The target is a bacterial lipoyl-binding domain-containing protein.

Target sequence: MMTYIATSGGREHRLDVRQDREGLHVRLDDREYPVDLLRVDPSLYSLLIGGRSYEIDVLETEEALVVLVDGQPFQVEIQEEQQRRLRAAAGKGETKTGKRIVTAPMPGKVVKLLVKPGDAVQPGDGVVVVEAMKMENELKASTAGTVKEVRVEEGKAVSGGEVLVVIE

Starting minibinder sequence: QNLIENIKNFKGLSKKQQRIFYAIAPVVILGVPPGKEPPMSDEEVKSLIKYLYKDPDDPQNKRLIKKLYRYLKRRQ

Computed backbone of the complex, before any changes:
């Protein structure tokens, strides 16, 4: 069984896929849904769930995965739970004072570093600018502290969930 | 040419195809319920349309541009 973490709209959800003789079942958080998925062409799908059919377009760019559901656009990051757990274990054991890491919310490219090691920051201070989907996004510190390290360089590609800056 | 394919064997899918499936299911389940904000803002959608116009003759881009403009119009 392979478990994934889906992040959409800033919220995380756990996913499992189970397959039996009846077909595919998706467990999302605490509920399980039987689904049928049809691929109409390389980027167009039809999903049948709960007795309803949905038209799905999928666009995968180097920076993001975009899913249109009946024409409504969503941006999604998908990560394996093993990778998520390894990252969480590393961050969880560091401090008691809350989240001291700044992560990329989605795949993108570092455009500008706004801080350097040793800088003091307050909640809401800009830390790094990341370009995703042709838009610049200023990522901000969520806690006060001193920048311990900057793990990325300007111009480098980053993955969703990648730790960019550590604050202590 | 359109090729309709039932996805009946999840374990036989490539990792890329599995990733696509994992993205589709939660978006449909979560994006369909009322009261959820769309994860893409109008500004993000406009930027995506601009990106797609760099190759306006691509059939996928044409389809997506049309759908995205319709989405923005509905939100007026």
């Amino acid at each position: 069984m392979m478990t994934y973490i889906a992040t959409s709209g800033g919220r995380e959800h756990r996913l499992d896929v189970r397959q039996d003789r009846e077909g595919l079942h998706v467990r999302l958080d605490d509920r399980e849904y039987p689904v049928d998925l049809l691929r109409v062409d390389p980027s167009l799908y039809s999903l049948l769930i709960g007795g309803r059919s949905y038209e799905i377009d999928v666009l995968e760019t180097e920076e993001a995965l975009v899913v249109l559901v009946d024409g409504q656009p969503f941006q999604v990051e998908i990560q394996e739970e093993q990778q998520r757990r390894l990252r969480a274990a590393a961050g969880k054991g560091e401090t008691k004072t809350g989240k001291r890491i700044v992560t990329a919310p989605m795949p993108g490219k570092v455009v500008k570093l706004l801080v350097k090691p040793g800088d003091a920051v307050q909640p809401g201070d800009g830390v790094v600018v990341v370009e995703a989907m042709k838009m610049e996004n200023e990522l901000k510190a969520s806690t006060a502290g001193t920048v311990k390290e900057v793990r990325v360089e300007e111009g480098k590609a980053v993955s969703g969930g990648e730790v960019l800056v550590v604050i202590e | 040419q359109n090729l309709i394919e039932n996805i009946k064997n999840f374990k036989g899918l490539s990792k890329k195809q599995q990733r696509i499936f994992y993205a589709i299911a939660p978006v449909v389940i979560l994006g369909v319920p009322p009261g959820k904000e769309p994860p893409m803002s109008d500004e993000e959608v406009k930027s995506l349309i601009k990106y797609l116009y760099k190759d306006p003759d691509d059939p996928q881009n044409k389809r997506l541009i049309k759908k995205l403009y319709r989405y923005l119009k509905r939100r007026q």

Every structure and every change in binding described here is a prediction, not a measurement.

What does I7L, in the binder's N-terminal loop, do to binding?

Result: Computed binding stays about the same, so Ile7 remains. Ile7 rests against target Leu37 and shares a backbone hydrogen bond with it, whereas Leu7 only grazes target Leu24. Binder Pro39 gains contact with target Gln72, which may offset the loss.

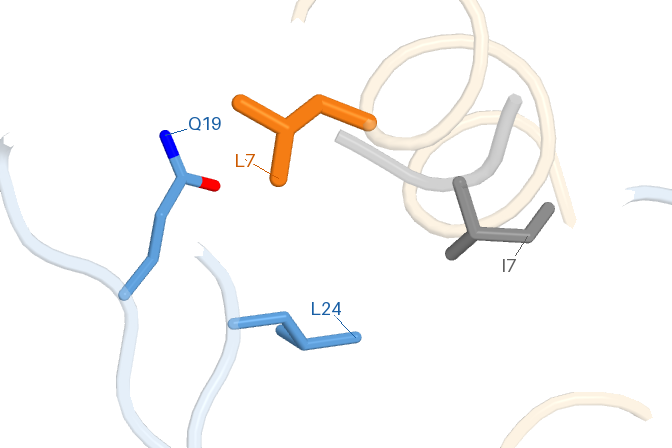
I7L near target Gln19 and Leu24, with the old side chain gray, the new one orange and target residues blue. Only one of the repeated predictions is pictured each time, with dashes for its possible hydrogen bonds; a bond that most other predictions lack is treated as absent in the text.

How does the design fare with Y71F, in helix 3?

Result: Predicted binding holds steady, and the mutation is dropped. Either ring lies against target Gln72 and Pro73, suggesting that the tyrosine hydroxyl adds little.

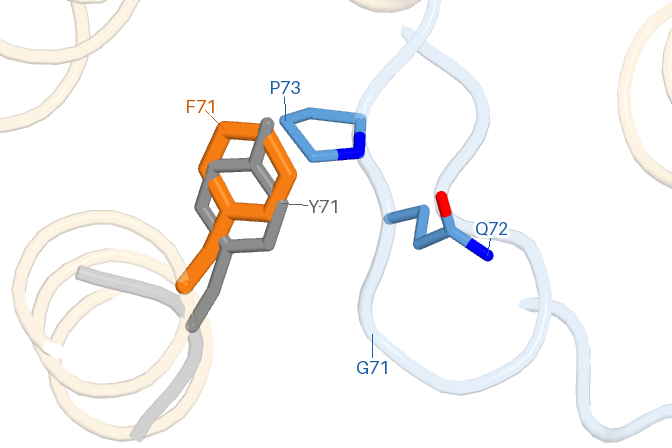
Y71F beside target Gly71, Gln72 and Pro73.

What happens when G31W puts a large ring on helix 1?

Result: Computed binding hardly moves, and Gly31 stays. Glycine skims target Gln72 and Phe74, while tryptophan settles against Phe74. Binder Ile24 gains target Leu47 but binder Val27 loses target Val76, so the changes may cancel.

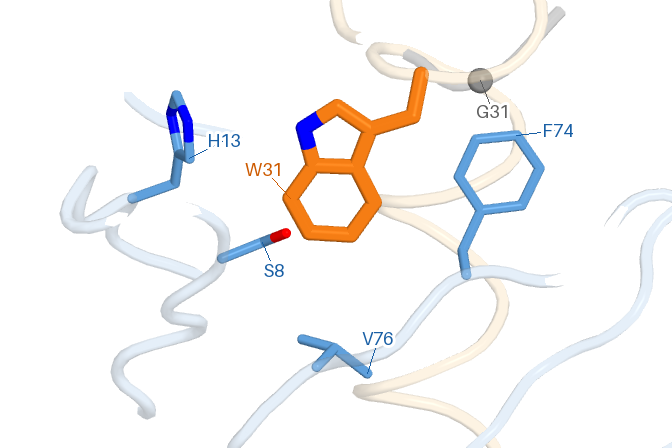
G31W with target Ser8, His13, Phe74 and Val76.

What is the effect of E43F, in helix 2?

Result: The mutation is predicted to leave binding much as it is, and is set aside. Glu43 has no lasting partner, while Phe43 reaches target Pro105, Asn137 and Leu139. Binder Ser47 and Lys50 also meet target Pro105 and Met106, respectively. Touching more surface does not necessarily improve a design.

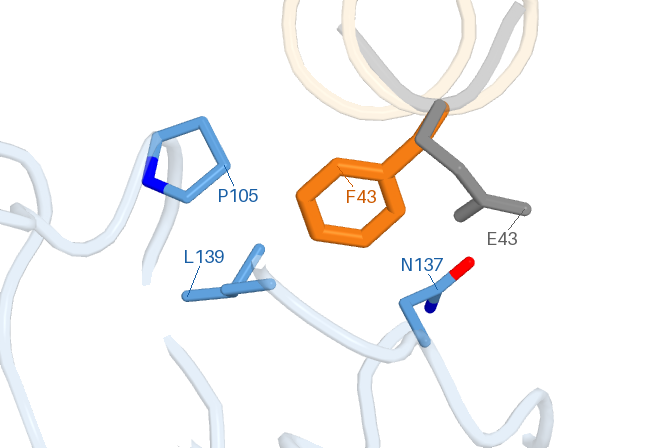
E43F with target Pro105, Asn137 and Leu139.

What comes of combining Y22M in helix 1, Y51N in helix 2 and R63Y in helix 3?

Result: Computed binding is about level, leaving the starting design as the running best. Met22 keeps target Tyr4, Leu15 and Ile78, trades Val17 for Asp16, and lacks the tyrosine's hydrogen bond to the target Met2 backbone. Asn51 gives up a faint contact with target Thr61. Tyr63 hydrogen-bonds to target Asp57, replacing the arginine's salt bridges to Asp41 and Asp57 and its hydrogen bond to Ser43. Gains and losses could be masking one another.

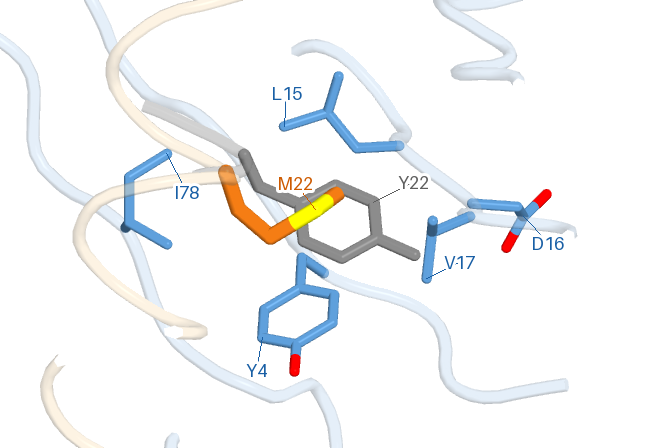
Y22M among target Tyr4, Leu15, Asp16, Val17 and Ile78.

What does Y22L do on its own?

Result: Computed binding goes up, and Leu22 enters the running best. Leucine still sits against target Tyr4, Leu15 and Ile78, though it loses Val17 and the hydrogen bond to Met2. Binder Phe10, Ile20 and Ile24 gain target Tyr4, Leu65 and Leu47, respectively, while binder Leu64 loses target Leu59. A smaller, wholly nonpolar side chain may let helix 1 seat better on this hydrophobic surface.

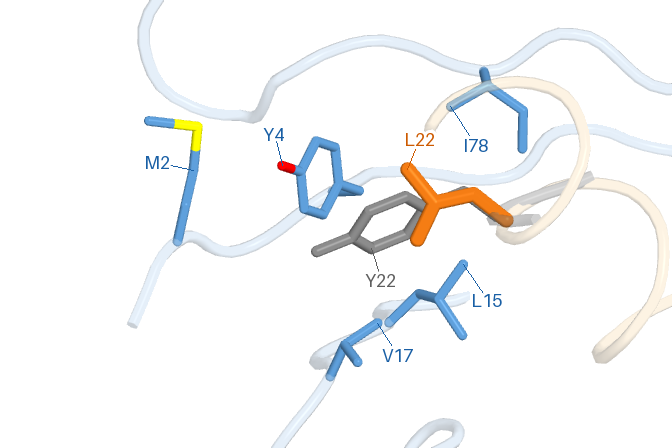
Y22L among target Met2, Tyr4, Leu15, Val17 and Ile78.

How does binding respond to S47A, in helix 2?

Result: No real change is predicted, so Ser47 stays. Serine brushes target Asn137 and alanine brushes target Met106, which suggests a peripheral position.

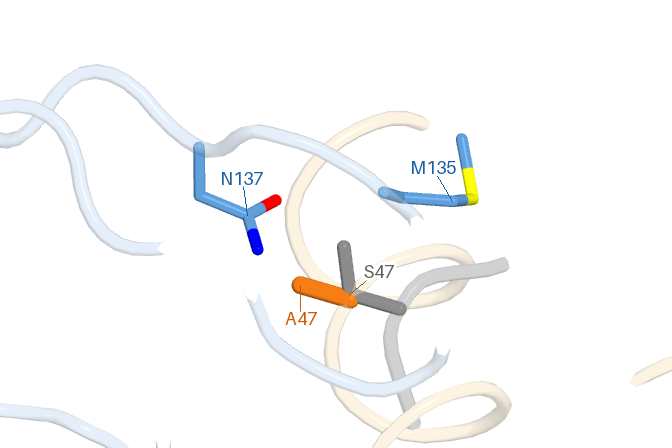
S47A near target Met135 and Asn137.

What follows from E37F, in the loop between helices 1 and 2?

Result: This mutation is predicted to boost binding and is carried forward. Glu37 leans only on target Ser8, whereas Phe37 spreads across Ala6, Ser8 and His13. The broad ring probably covers these strands better than a flexible, charged side chain, outweighing binder Val27's lost contact with target Val69.

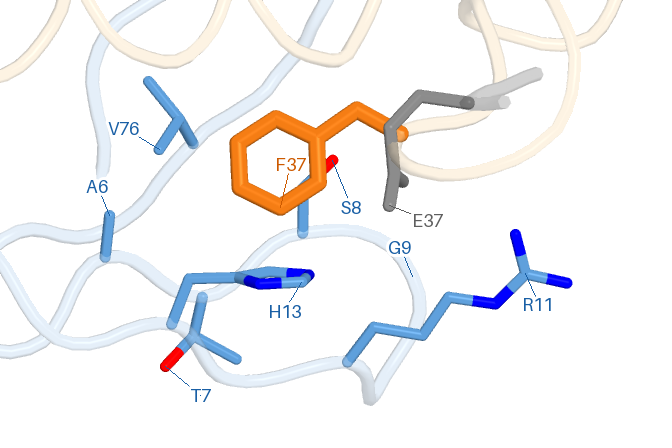
E37F with target residues including Ala6, Ser8, Arg11 and His13.

What do I20W in helix 1 and K36E and F37L in the following loop do together?

Result: Computed binding goes down, and none is kept. Trp20 retains target Tyr45 and Val58, adding Ser43 and a hydrogen bond to Glu60. Glu36 preserves the backbone hydrogen bond to target Arg11, but Leu37 keeps only target Ser8. The binder shifts: its Leu52 gains target Leu59, while its Lys16, Ile24 and Pro26 lose packing against target Glu60, Leu37 and Leu15, respectively. Tryptophan's bulk or the missing ring at 37 could be responsible, but this step isolates neither.

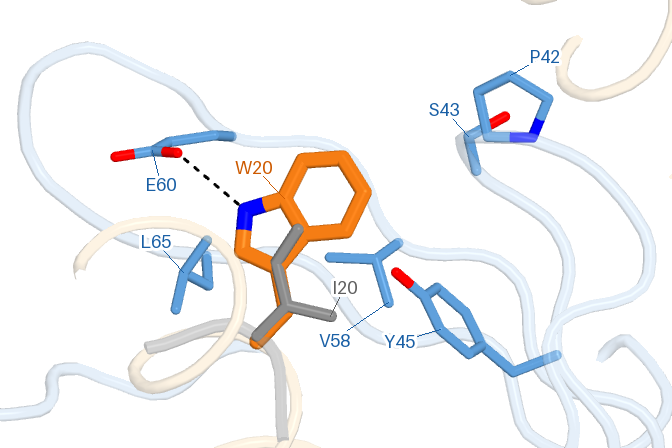
I20W with target Pro42, Ser43, Tyr45, Val58, Glu60 and Leu65.

What about the loop mutations L3G and K36V, joined by L64F in helix 3?

Result: The combination leaves computed binding essentially unchanged and is not adopted. Gly3, like leucine, only skims target Arg39 and Val40. Val36 keeps the hydrogen bond to target Arg11, as expected for a bond made by the backbone. Phe64 adds target Val58 to the leucine's partners, Asp57, Leu59 and Leu68.

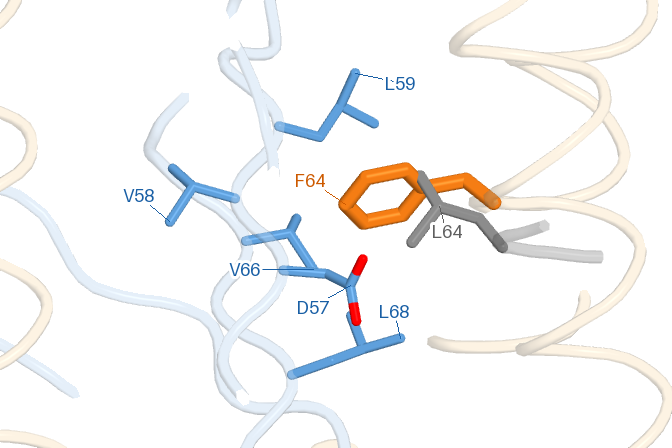
L64F with target Asp57, Val58, Leu59, Val66 and Leu68.

How does A25N, in helix 1, turn out?

Result: It is predicted to diminish binding, so Ala25 stays. Both residues touch target Val26, and the contacts alone do not explain the drop. Plausibly, a larger, polar amide is costly to bury among hydrophobic side chains.

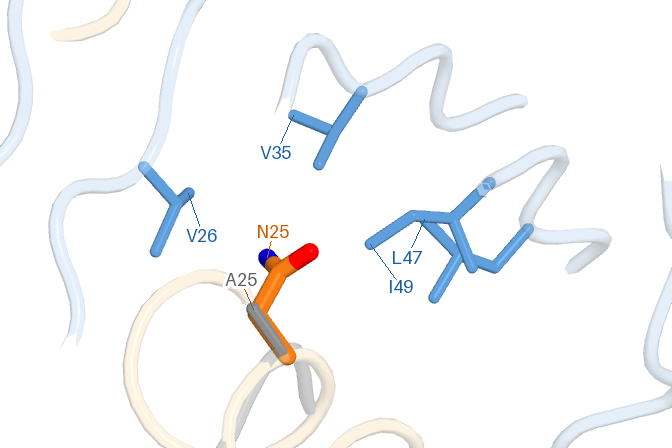
A25N facing target Val26, Val35, Leu47 and Ile49.

What does L22V do in the same helix?

Result: Computed binding goes down, and Leu22 is retained. Valine has the same target partners, Tyr4, Leu15 and Ile78, and binder Phe10 even gains target Leu24, so no lost contact accounts for this. Shorter and branched next to the backbone, valine may fill the site less snugly and suit the helix less well.

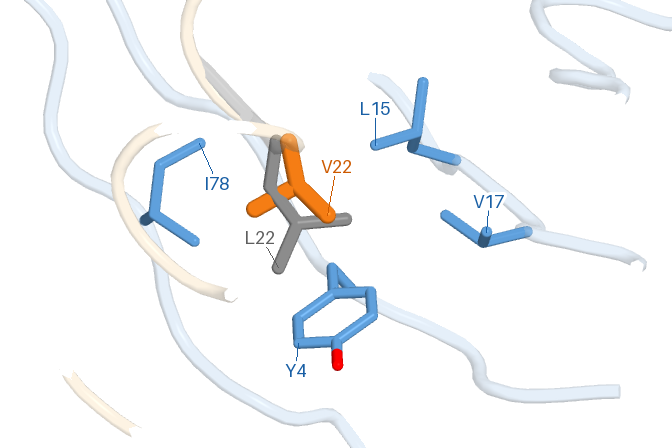
L22V among target Tyr4, Leu15, Val17 and Ile78.

What happens with I4P and I7V in the N-terminal loop, plus P38K in the loop after helix 1?

Result: Together they are predicted to boost binding, and all three join the running best. Pro4 gives up target Leu38 for a light touch on Arg39. Val7 leaves target Leu37, including the backbone hydrogen bond, for Leu24. Lys38 loses target Gly9 and merely grazes Ser8 and Phe74.

Meanwhile, binder Asn2 comes to rest on target Arg39 and Pro42 and hydrogen-bonds to the Ser43 backbone. Binder Glu5 loses its salt bridge to target Arg39, and binder Phe10 its backbone hydrogen bond to target Gln19. A reseated N-terminal loop may explain the gain, though no single mutation can be credited.

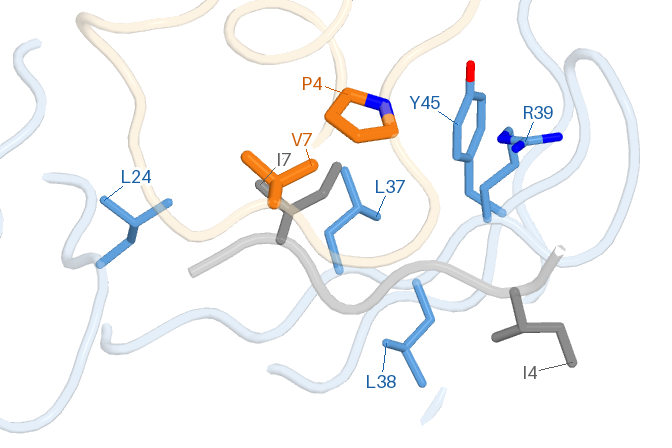
I7V and I4P with target Leu24, Leu37, Leu38, Arg39 and Tyr45.

How does the loop mutation F37G affect the design?

Result: With glycine, computed binding goes down, so Phe37 stays. The ring covers target Ala6, Ser8, Arg11 and His13, while Gly37 scarcely reaches target Phe74. New contacts from binder Val7 to target Leu37 and binder Ile24 to target Tyr45 apparently cannot make up for it.

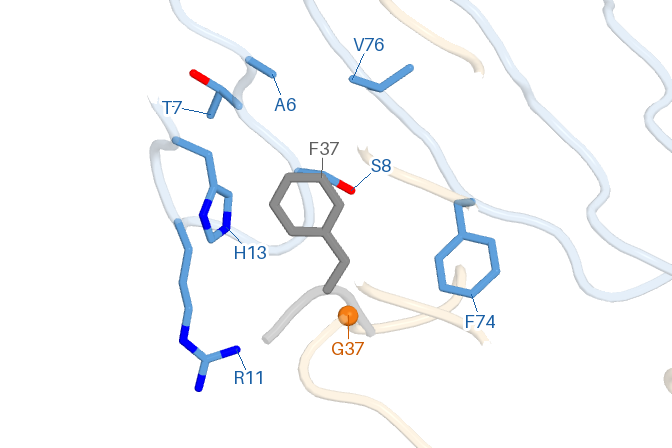
F37G with target residues including Ala6, Ser8, Arg11, His13 and Phe74.

What does S47A do in helix 2 of the present running best?

Result: Once again computed binding is flat, and serine is kept. Ser47 lightly touches target Met133, whereas Ala47 rests against target Met106. Binder Arg19 adds a hydrogen bond to the target Glu63 backbone and binder Arg63 meets target Leu44, without evident benefit.

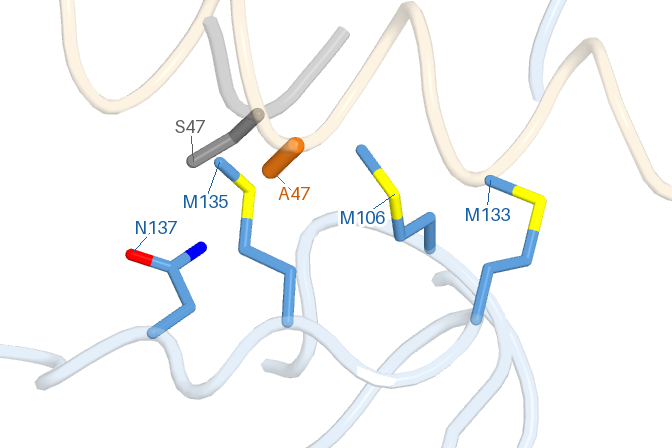
S47A near target Met106, Met133, Met135 and Asn137.

What is the outcome of V7Q, in the N-terminal loop?

Result: Glutamine is predicted to diminish binding and is discarded. Val7 lies against target Leu24, but Gln7 finds no stable partner, and binder Asn2 loses its hold on target Arg39, Pro42 and Ser43. Binder Phe10 does regain its bond to target Gln19, and binder Ile20 and Ile24 meet target Tyr45. Since isoleucine, leucine and valine are all tolerated, a nonpolar residue at 7 probably helps position the loop.

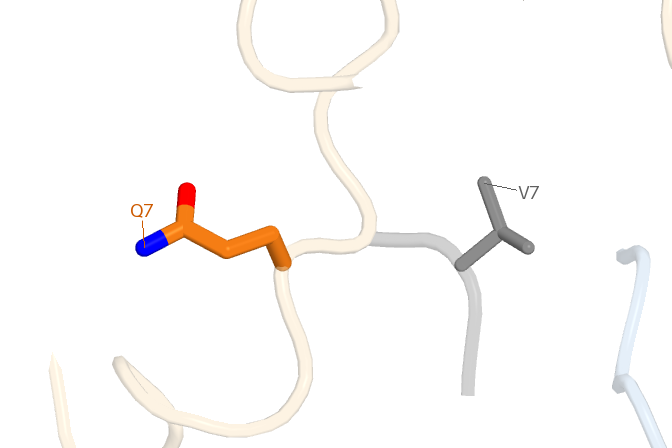
V7Q, with no target residue near enough to be drawn.

What does F10L do in that same loop?

Result: Computed binding goes down sharply, and Phe10 is kept. The ring spans target Tyr4 and Val17; leucine keeps Val17 and gains Leu24 and a backbone hydrogen bond to Gln19, but loses Tyr4. Binder Asn2 again lets go of target Arg39, Pro42 and Ser43, although binder Val7 and Leu22 pick up target Leu37 and Val17, respectively. The ring may anchor the whole loop in a way leucine cannot.

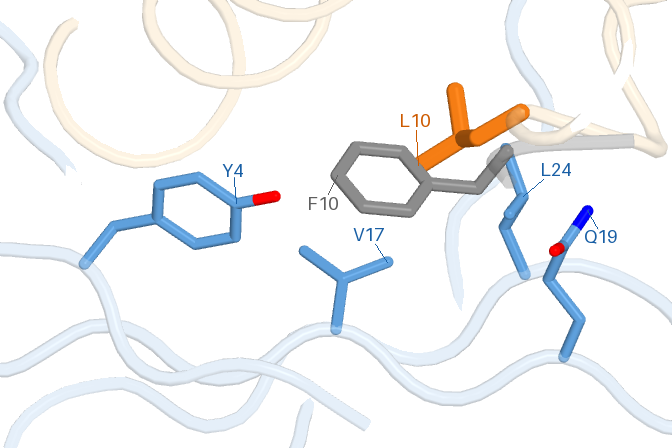
F10L with target Tyr4, Val17, Gln19 and Leu24.

The best design overall carries I4P, I7V, Y22L, E37F and P38K, which together are predicted to boost binding greatly over the start, with a confidently modelled interface.

Final sequence: QNLPENVKNFKGLSKKQQRIFLAIAPVVILGVPPGKFKPMSDEEVKSLIKYLYKDPDDPQNKRLIKKLYRYLKRRQ

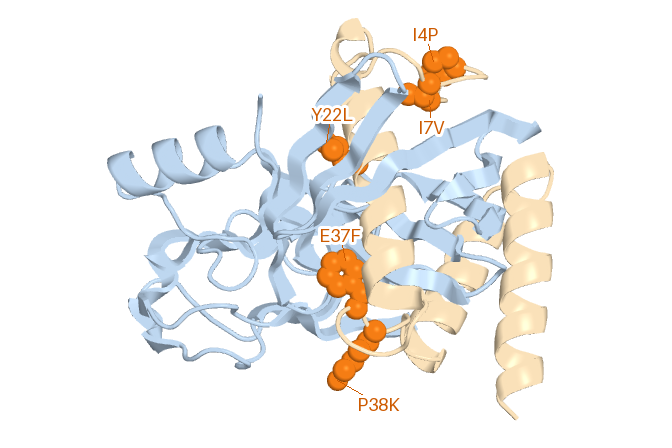
The final complex, with the target pale blue, the binder pale orange and side chains that differ from the start as orange spheres.

The predictions favor a binder that lays a hydrophobic helix across the target's strands. Binder Phe21, Ile24, Val27, Val28 and Ile29 form much of that face, though no step tests them. Within this helix, leucine is preferred to tyrosine or valine at 22, against target Tyr4, Leu15 and Ile78, and small alanine to asparagine at 25, against target Val26.

In the flanking loops, the predictions favor aromatic rings at 10, over target Tyr4 and Val17, and at 37, over target Ala6, Ser8 and His13, along with an aliphatic residue at 7. Around this core, binder Arg19, Arg63 and Lys67 supply modelled salt bridges to the target's acidic Glu55, Asp57 and Glu60.

The changes to avoid are polar amides at binder positions 7 and 25, valine at 22, loss of either loop ring, and possibly great bulk at 20. Extra contacts from positions 31, 43 and 47 bring no predicted gain.